Side-chain swaps in a nanobody designed against a bacterial pseudouridine synthase

Target, bacterial pseudouridine synthase: MMERLQKFMAHAGVASRRKCEEIIEAGGVNVNGKTVRELGTKVDPAKDKVMVNGRLIRQKEKKVYLMMYKPRGYVSSVKDERGRKTVVDLLKDVKERVYPVGRLDYDSEGLLLLTNDGELTQALTHPKHQVAKTYKVRVEGIPSLDKLERMEKGIKLEDGITAPAKISLTHELDGNALLEITIREGKNRQVRRMCEFIGHSVKRLVRTQIGPVELRNMSVGEVKEINDKQLKELLKATGIRKKSQGGKRLSGKKPPR

Starting nanobody (both chains numbered sequentially): QVQLQESGGGLEQPGGSLRLSCATSGVTSNLLRIGWYRQAPGKQRELVATFKLVTIIEYADFVEGRFTISRDNAKNTVYLQMNGLRPEDTAVYYCHARFDSIWTDKPTDYWGQGTQVTVSS

Predicted structure:
Amino acid sequence: MMERLQKFMAHAGVASRRKCEEIIEAGGVNVNGKTVRELGTKVDPAKDKVMVNGRLIRQKEKKVYLMMYKPRGYVSSVKDERGRKTVVDLLKDVKERVYPVGRLDYDSEGLLLLTNDGELTQALTHPKHQVAKTYKVRVEGIPSLDKLERMEKGIKLEDGITAPAKISLTHELDGNALLEITIREGKNRQVRRMCEFIGHSVKRLVRTQIGPVELRNMSVGEVKEINDKQLKELLKATGIRKKSQGGKRLSGKKPPR
Amino acid sequence: QVQLQESGGGLEQPGGSLRLSCATSGVTSNLLRIGWYRQAPGKQRELVATFKLVTIIEYADFVEGRFTISRDNAKNTVYLQMNGLRPEDTAVYYCHARFDSIWTDKPTDYWGQGTQVTVSS
């Protein structure tokens, strides 16, 4: 697809179109080894090598926002040095290079987000944004109300005291309990360690929600796009300004409440 | 309570075709696998074709492109289209499903009663 050089440069984030025209006229742009000064020059972003002031300019990728029901036995990474299956092995017909947002343990399952949007990734994983994550947890035994309150208020783990959490016991079956746990932090294997602290081993762990995005009506291993409503709410929850709405940019450093 | 009901078996000539169907009901858990196995007299049950998770399909080598697995999620039905039938395809064909539950440590396997496929020699 042929595109005007200044338009290609502006889409790649070099500068405004007018400023890009100035750079072209000043001789700062090289296409396939030749300096180009003519406005209106067209390039093929797939075939032509465009250099601006000595730097290679690449076409900006379309932003993609996916949600997955991660199965157990998959590593939450793009590549695994030990050769184990990774969550990207479950992607089908996704041309963009996406990567997981945060992690789920190898033996855990449930909601995992994937994107090529680095700003969203940082906002969802940075502790200061306190993005809520909800889990369904089957534990051995039935925790008392006192134990559940201790977990809600905070418990001391090896790497610090856990922040307040929302915890409810939703079901009991055959001497096991199903808990729903919402936390706003992500210490290593935190939910598992919290349950072990109160004396109840975790038998199954499923992340069911990240912010406004819920794991509903999805099969294990299924991947689908986060819809526009979910994406808008997710961006709002993290303080990132949605590009399609315009207006003032929201800071990713929004004060915690 | 999960039930699998096969249909579509029968007698065919070499080179003929059959379409097997498996209707699922009573599902209350996550589906991990659904597909077809077969067992000829005196032999072990062997995979024919299965969906592993939502999008991954596995075929046994002996299928050699002759069979196609498909599914209709609206009808909760999985199909095996069998073309180019050979006498060695004669077997009882079983529907198999593997479901996962948060209440169990291991997934649970369910099997249909089987449907006979006979290809004349």
């Amino acid at each position: 697809m042929m595109e005007r050089l200044q338009k290609f440069m502006a889409h790649a984030g070099v500068a405004s179109r007018r400023k890009c025209e100035e750079i072209i006229e000043a001789g700062g742009v090289n296409v396939n080894g030749k300096t180009v000064r003519e406005l209106g020059t067209k390039v093929d972003p797939a075939k032509d090598k465009v250099m601006v002031n000595g730097r290679l300019i690449r076409q900006k990728e379309k932003k993609v926002y996916l949600m997955m029901y991660k199965p157990r036995g998959y590593v939450s990474s793009v590549k695994d040095e030990r050769g184990r299956k990774t969550v990207v092995d479950l992607l089908k017909d996704v041309k963009e290079r996406v990567y997981p947002v945060g992690r789920l343990d190898y033996d855990s399952e449930g909601l995992l987000l994937l994107t090529n949007d680095g700003e969203l990734t940082q906002a969802l994983t940075h502790p200061k944004h306190q993005v809520a994550k909800t889990y369904k947890v089957r534990v051995e035994g039935i925790p008392s109300l006192d134990k559940l309150e201790r977990m809600e208020k905070g418990i001391k783990l090896e790497d610090g005291i856990t922040a307040p959490a929302k915890i409810s016991l939703t079901h009991e079956l055959d001497g096991n309990a199903l808990l729903e746990i919402t936390i706003r932090e992500g210490k290593n294997r935190q939910v598992r360690r919290m349950c072990e602290f109160i004396g109840h081993s975790v038998k199954r762990l499923v992340r069911t929600q990240i912010g406004p995005v819920e794991l509903r009506n999805m099969s294990v291993g299924e991947v689908k796009e986060i819809n526009d409503k979910q994406l808008k709410e997710l961006l709002k929850a993290t303080g990132i300004r949605k590009k399609s709405q315009g207006g003032k940019r929201l800071s990713g450093k929004k004060p915690p409440r | 309570q999960v039930q699998l009901q096969e249909s579509g078996g029968g007698l065919e000539q070499p080179g003929g075709s059959l379409r097997l169907s498996c209707a699922t009901s009573g599902v209350t858990s996550n589906l991990l696998r659904i597909g077809w196995y077969r067992q000829a007299p005196g032999k072990q049950r062997e995979l024919v074709a299965t969906f592993k998770l939502v999008t991954i399909i596995e075929y046994a080598d002996f299928v050699e492109g002759r069979f196609t697995i498909s599914r209709d999620n609206a009808k909760n039905t999985v199909y095996l289209q069998m073309n180019g039938l050979r006498p060695e395809d004669t077997a009882v064909y079983y529907c198999h499903a593997r479901f996962d539950s948060i209440w169990t440590d291991k997934p649970t396997d369910y099997w249909g009663q089987g449907t006979q496929v006979t290809v004349s020699s």

All structures and binding changes described here were computational predictions, not measurements.

1. Ser101Pro, in CDR3 of the binder, lowered predicted binding relative to the starting design. Ser101 had made a backbone hydrogen bond to target Arg204, whereas the mutant could not be placed reliably on the target. Proline restricts backbone geometry, but the contacts did not establish a cause, and the swap was discarded.

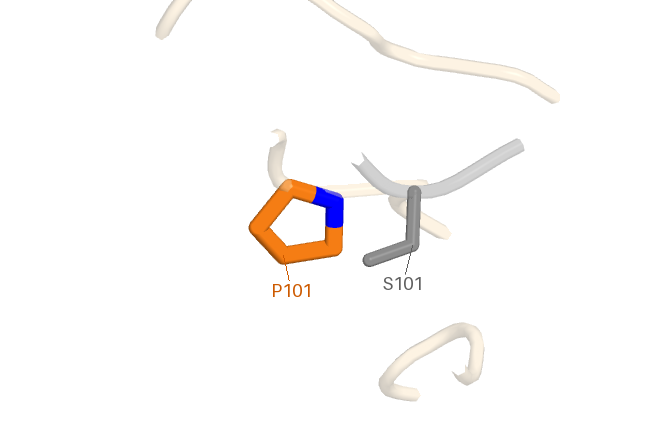
Ser101Pro, with no target residue near enough to draw; close-ups show old side chains in gray, new ones in orange and target residues in blue. Throughout, dashed lines are the polar contacts of just the one model drawn; a bond that most other predictions lack is treated as absent in the text.

2. The CDR3 mutant Ile102Leu/Thr104Leu was predicted to bind less tightly than the starting design. Ile102 had rested against target Lys136, Leu178 and Arg204 and made a backbone hydrogen bond to Arg138, while Thr104 had made backbone bonds to both arginines. No dependable binding mode emerged, and the two effects could not be separated. Neither swap was kept.

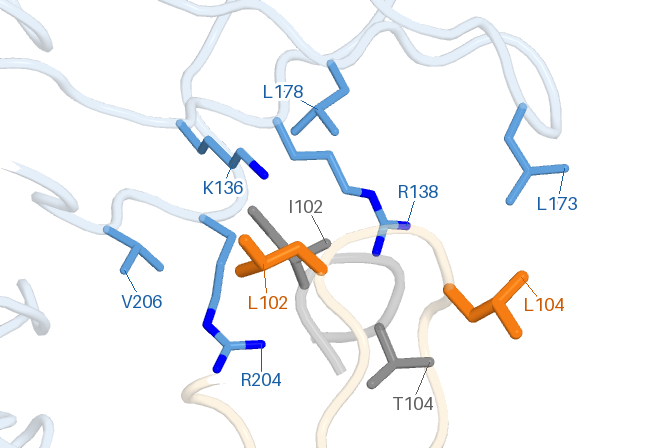
Ile102Leu and Thr104Leu near target Lys136, Arg138, Leu178 and Arg204.

3. With Asn30Arg in CDR1 and Asp100Phe, Ile102Leu and Pro107Leu in CDR3, expected binding was reduced. Asn30 had hydrogen-bonded to target Tyr69, Asp100 had formed salt bridges with target Arg72 and Arg204, and Pro107 had made no consistent contact. Phenylalanine cannot pair with these charges, one possible reason why the mutant's placement was uncertain. All four swaps were dropped.

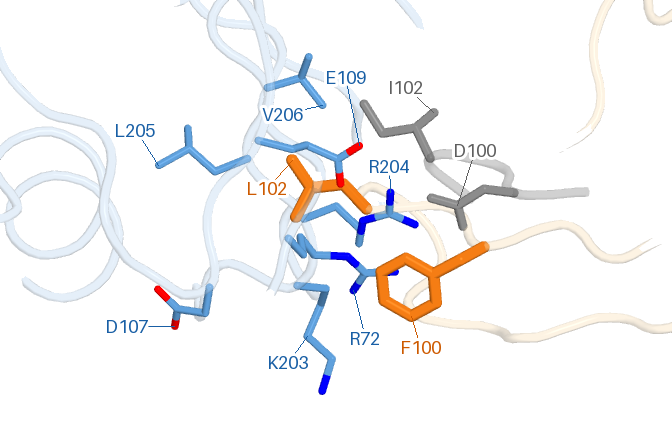
Ile102Leu and Asp100Phe laid onto the earlier pose, near target Arg72, Glu109 and Arg204.

4. Given Val54Ala in CDR2, predicted binding rose. Valine had lain against target Ser219 and Glu222; alanine retained the Glu222 contact and added a hydrogen bond between its backbone and that of target Val220. The smaller side chain may have let the main chains approach more closely. This mutant became the best design so far.

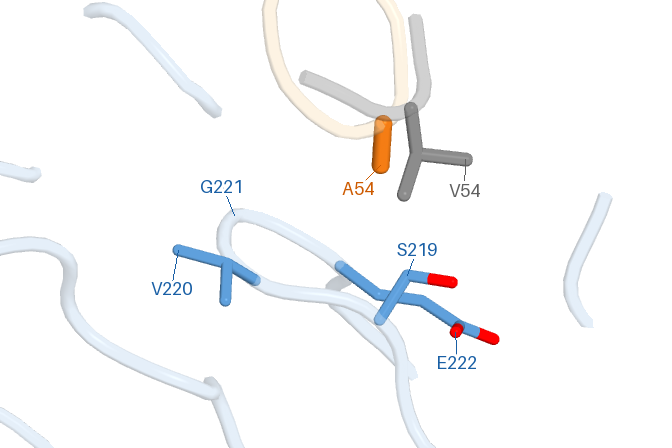
Val54Ala beside target Ser219, Val220, Gly221 and Glu222.

5. The next swap, Asp105Glu in CDR3, brought a large decline in modelled binding. Asp105 had formed a salt bridge with target Arg138, and the mutant had no well-defined position on the target. Glutamate preserves the charge but reaches farther, which may have suited this loop poorly in its existing context. Aspartate was retained.

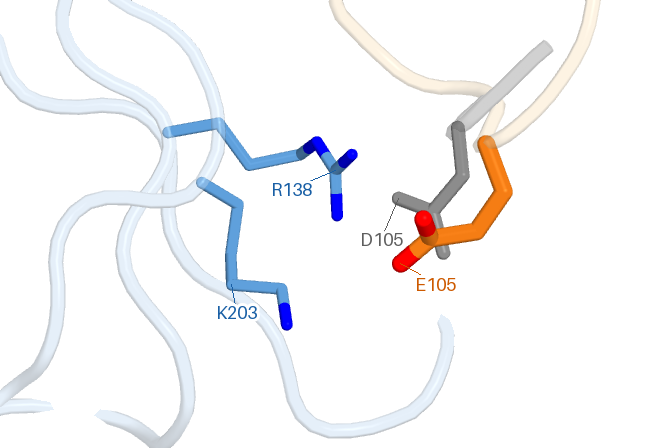
Asp105Glu laid onto the earlier pose, with target Arg138 and Lys203.

6. The mutant combining Asn30Gly in CDR1 with Thr55Val in CDR2 was predicted to bind more strongly. Position 30 exchanged its contacts with target Tyr69 and Val220 for a main-chain hydrogen bond with Met218, perhaps aided by glycine's flexibility. Thr55 had only grazed target Leu90, whereas the nonpolar valine settled against Leu90 and Lys92. Binder Ser29 gained hydrogen bonds to the backbone of target Asn217 and Met218, and binder Leu31 reached target Ser219, although Trp103 in CDR3 lost part of its packing. Both swaps were carried forward, their separate contributions unknown.

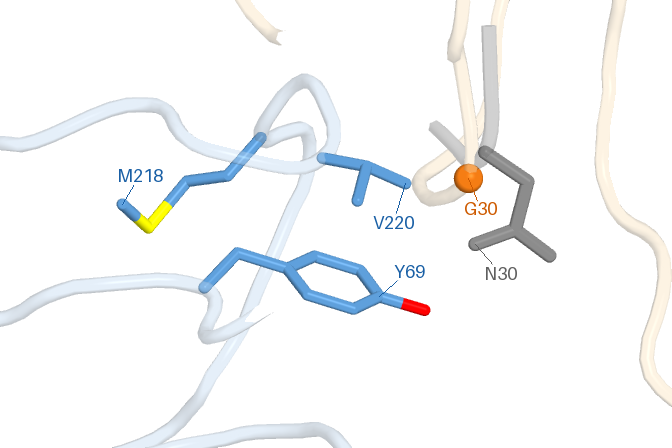
Asn30Gly with target Tyr69, Met218 and Val220.

7. Leu31His in CDR1 with Ile102Asn in CDR3 sent predicted binding far below that of the best design so far. Leu31 had touched target Ser219 and shared a backbone hydrogen bond with Val220, while Ile102 had lain against target Leu178, Lys136 and Arg204. Both swaps put polar groups in place of hydrocarbon, and either could explain the lack of a reliable complex. They were discarded.

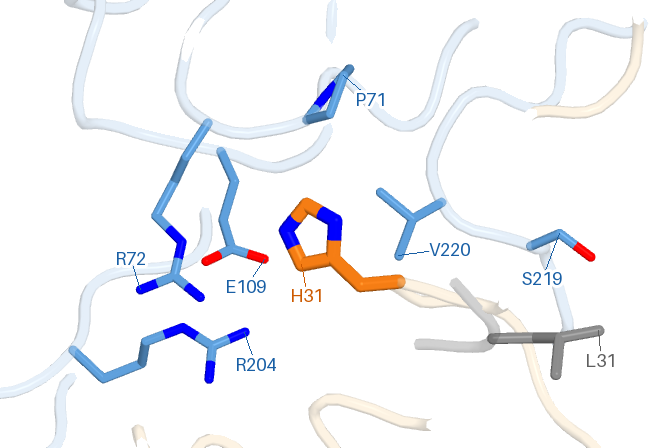
Leu31His laid onto the earlier pose, near target Pro71, Arg72, Ser219 and Val220.

8. The Leu31Met mutant was computed to bind more tightly than the best design so far, and replaced it. Methionine, flexible and still nonpolar, preserved both the contact with target Ser219 and the backbone bond with Val220. Elsewhere, binder Asp100 lost a backbone bond to target Arg204, and binder Asp105 a salt bridge with target Lys203. The contacts did not account for the gain.

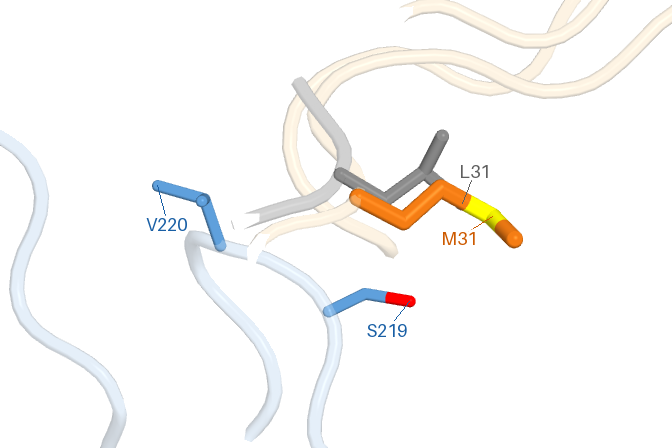
Leu31Met beside target Ser219 and Val220.

9. With Leu32Tyr, Leu53Phe and Ser101Pro applied, one in each CDR, expected binding was enhanced. Tyr32 stayed against target Val220, and Phe53 kept leucine's contacts with target Pro71, Tyr74 and Val220, though not Leu90. Pro101 maintained the backbone bond to target Arg204, so proline was tolerated here despite mutant 1. Binder Asp100 regained its backbone bond to Arg204 and no longer lay near the like-charged target Glu109, while Ile102 reached target Val206. These changes may have outweighed the loss of the bonds from binder Ser29 to target Met218 and binder Ala54 to target Val220. All three swaps were kept.

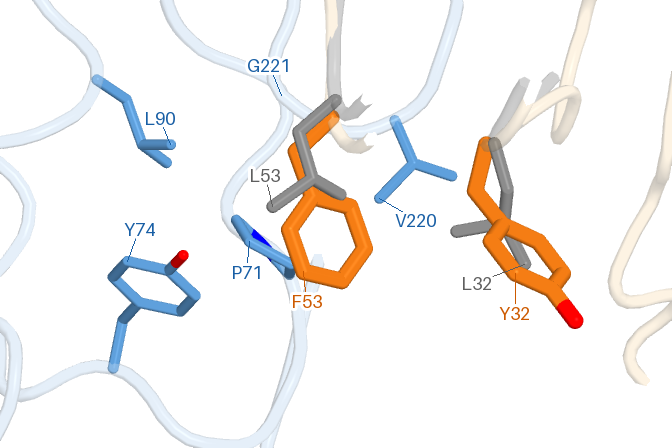
Leu53Phe and Leu32Tyr with target Pro71, Tyr74, Leu90 and Val220.

10. Given Asp105Glu and Asp109Asn in CDR3, predicted binding dropped. Position 105 gave up its salt bridge with target Arg138 and merely brushed His171, and binder Asp100 again lost its backbone bond to target Arg204. Binder position 109 had no lasting contact in either form. The lost polar interactions offered a plausible explanation, and neither swap was adopted.

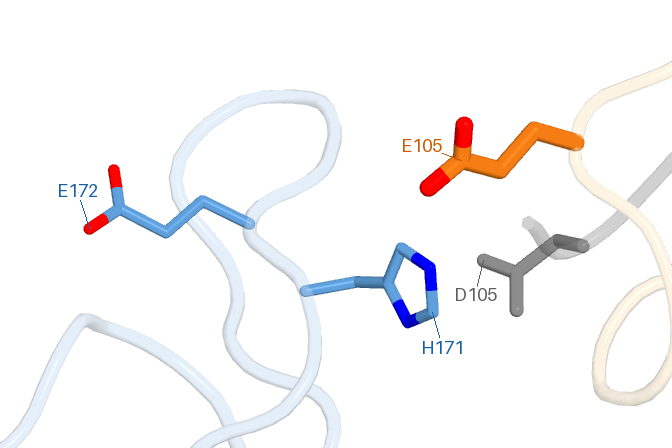
Asp105Glu near target His171 and Glu172, with the old binder laid onto the new pose.

11. Lys52Tyr and Phe53Leu in CDR2, together with Thr104Leu and Asp105Glu in CDR3, gave an improvement in modelled binding. Position 52 made no stable contact before or after, Leu53 covered the same target patch as phenylalanine, and position 104 remained at the fringe of the interface. Glu105 only skimmed target Arg138 and Lys203 instead of forming a salt bridge, and binder Val55 lost contact with target Lys92. The contacts left the gain unexplained, but the Arg138 salt bridge was evidently dispensable in this setting. All four swaps were carried forward.

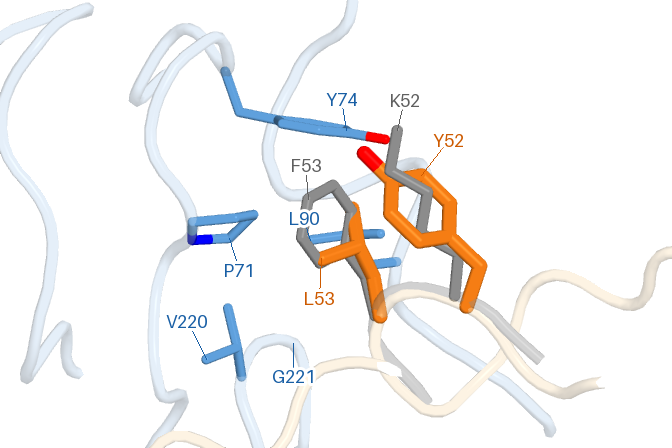
Phe53Leu and Lys52Tyr, with target Pro71, Tyr74, Leu90 and Val220.

12. The CDR3 mutant Asp100His/Ile102Phe was predicted to bind far more weakly and was rejected. Histidine removed the negative charge that had paired with target Arg72 and Arg204, and phenylalanine added bulk where isoleucine had fitted among target Lys136, Leu178, Arg204 and Val206. Either change might explain why no credible complex was obtained.

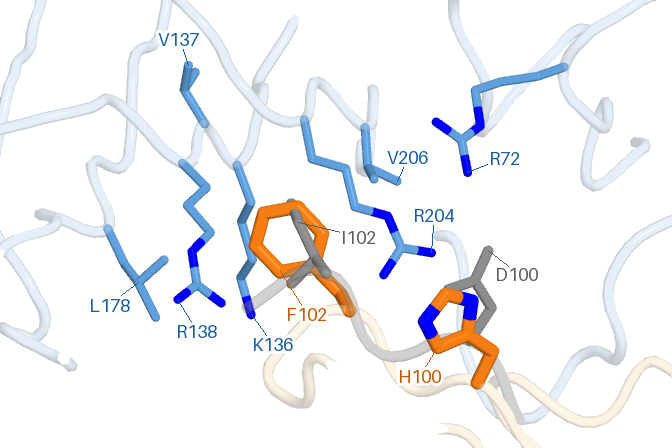
Ile102Phe and Asp100His with target Arg72, Lys136, Leu178, Arg204 and Val206.

13. Tyr32Trp in CDR1 with Leu53Asn in CDR2 brought predicted binding sharply down. Both original residues had contacted target Val220, and Leu53 had also covered Pro71 and Tyr74. Asparagine probably suited this nonpolar patch poorly, or tryptophan may have been too large. The mutant's position could not be determined with confidence, and both swaps were dropped.

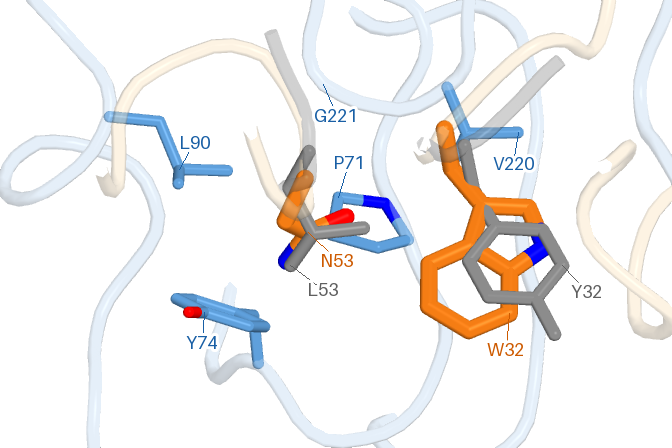
Leu53Asn and Tyr32Trp laid onto the earlier pose, near target Pro71, Tyr74 and Val220.

14. The CDR1 mutant Ser29Val was computed to bind much less tightly than the best design so far. Serine had hydrogen-bonded to the backbone of target Asn217, whereas valine, which lacks a hydroxyl, made no consistent contact. The binder shifted, and its neighboring Thr28 also lost a bond to Asn217, suggesting that serine had helped anchor the loop. The swap was discarded.

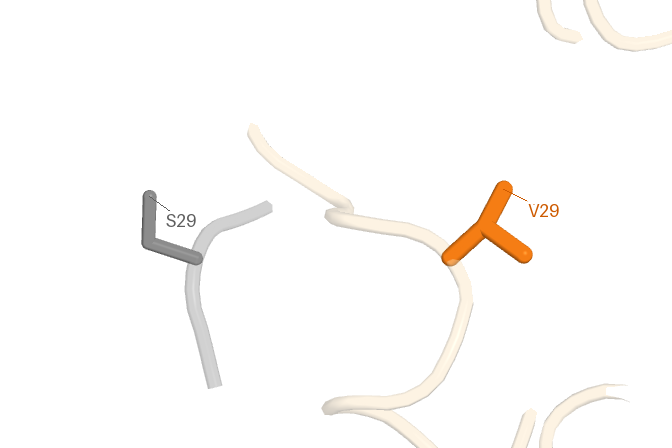
Ser29Val, with the old binder laid onto the new pose and no target residue near enough to draw.

Mutant 11 was the best design overall, with a confidently modelled interface and far better predicted binding than the start. It carried Asn30Gly, Leu31Met, Leu32Tyr, Lys52Tyr, Val54Ala, Thr55Val, Ser101Pro, Thr104Leu and Asp105Glu.

Final nanobody: QVQLQESGGGLEQPGGSLRLSCATSGVTSGMYRIGWYRQAPGKQRELVATFYLAVIIEYADFVEGRFTISRDNAKNTVYLQMNGLRPEDTAVYYCHARFDPIWLEKPTDYWGQGTQVTVSS

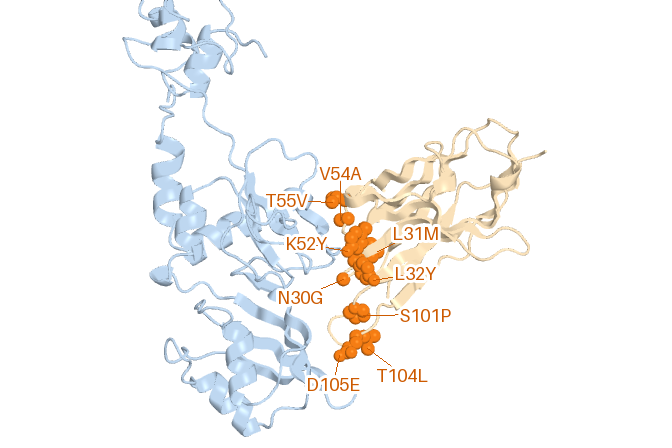
The final complex, with the target in pale blue, the binder in pale orange and side chains that differ from the start as orange spheres.

Against this target, the predictions favored a CDR1 that hydrogen-bonded along the backbone of the target's Asn217–Val220 loop, using hydroxyl-bearing Thr28 and Ser29 and the main chain of Gly30 and Met31, with Tyr32 against Val220. In CDR2, they favored leucine or phenylalanine at 53 for the target's Pro71/Tyr74/Val220 patch, a small alanine at 54 and a nonpolar valine at 55 beside target Leu90. In CDR3, they favored the negative charge of Asp100 for target Arg72 and Arg204, and the branched hydrocarbon of Ile102 against target Lys136, Leu178, Arg204 and Val206.

The clearest change to avoid was loss of the hydroxyl at binder position 29. Replacing Asp100 or Ile102, or placing a polar residue at 31 or 53, also accompanied weaker predicted binding, though only in combination with other swaps. Pro101, Leu104 and Glu105 appeared in both improved and weakened mutants, so their value seemed to depend on the rest of the binder.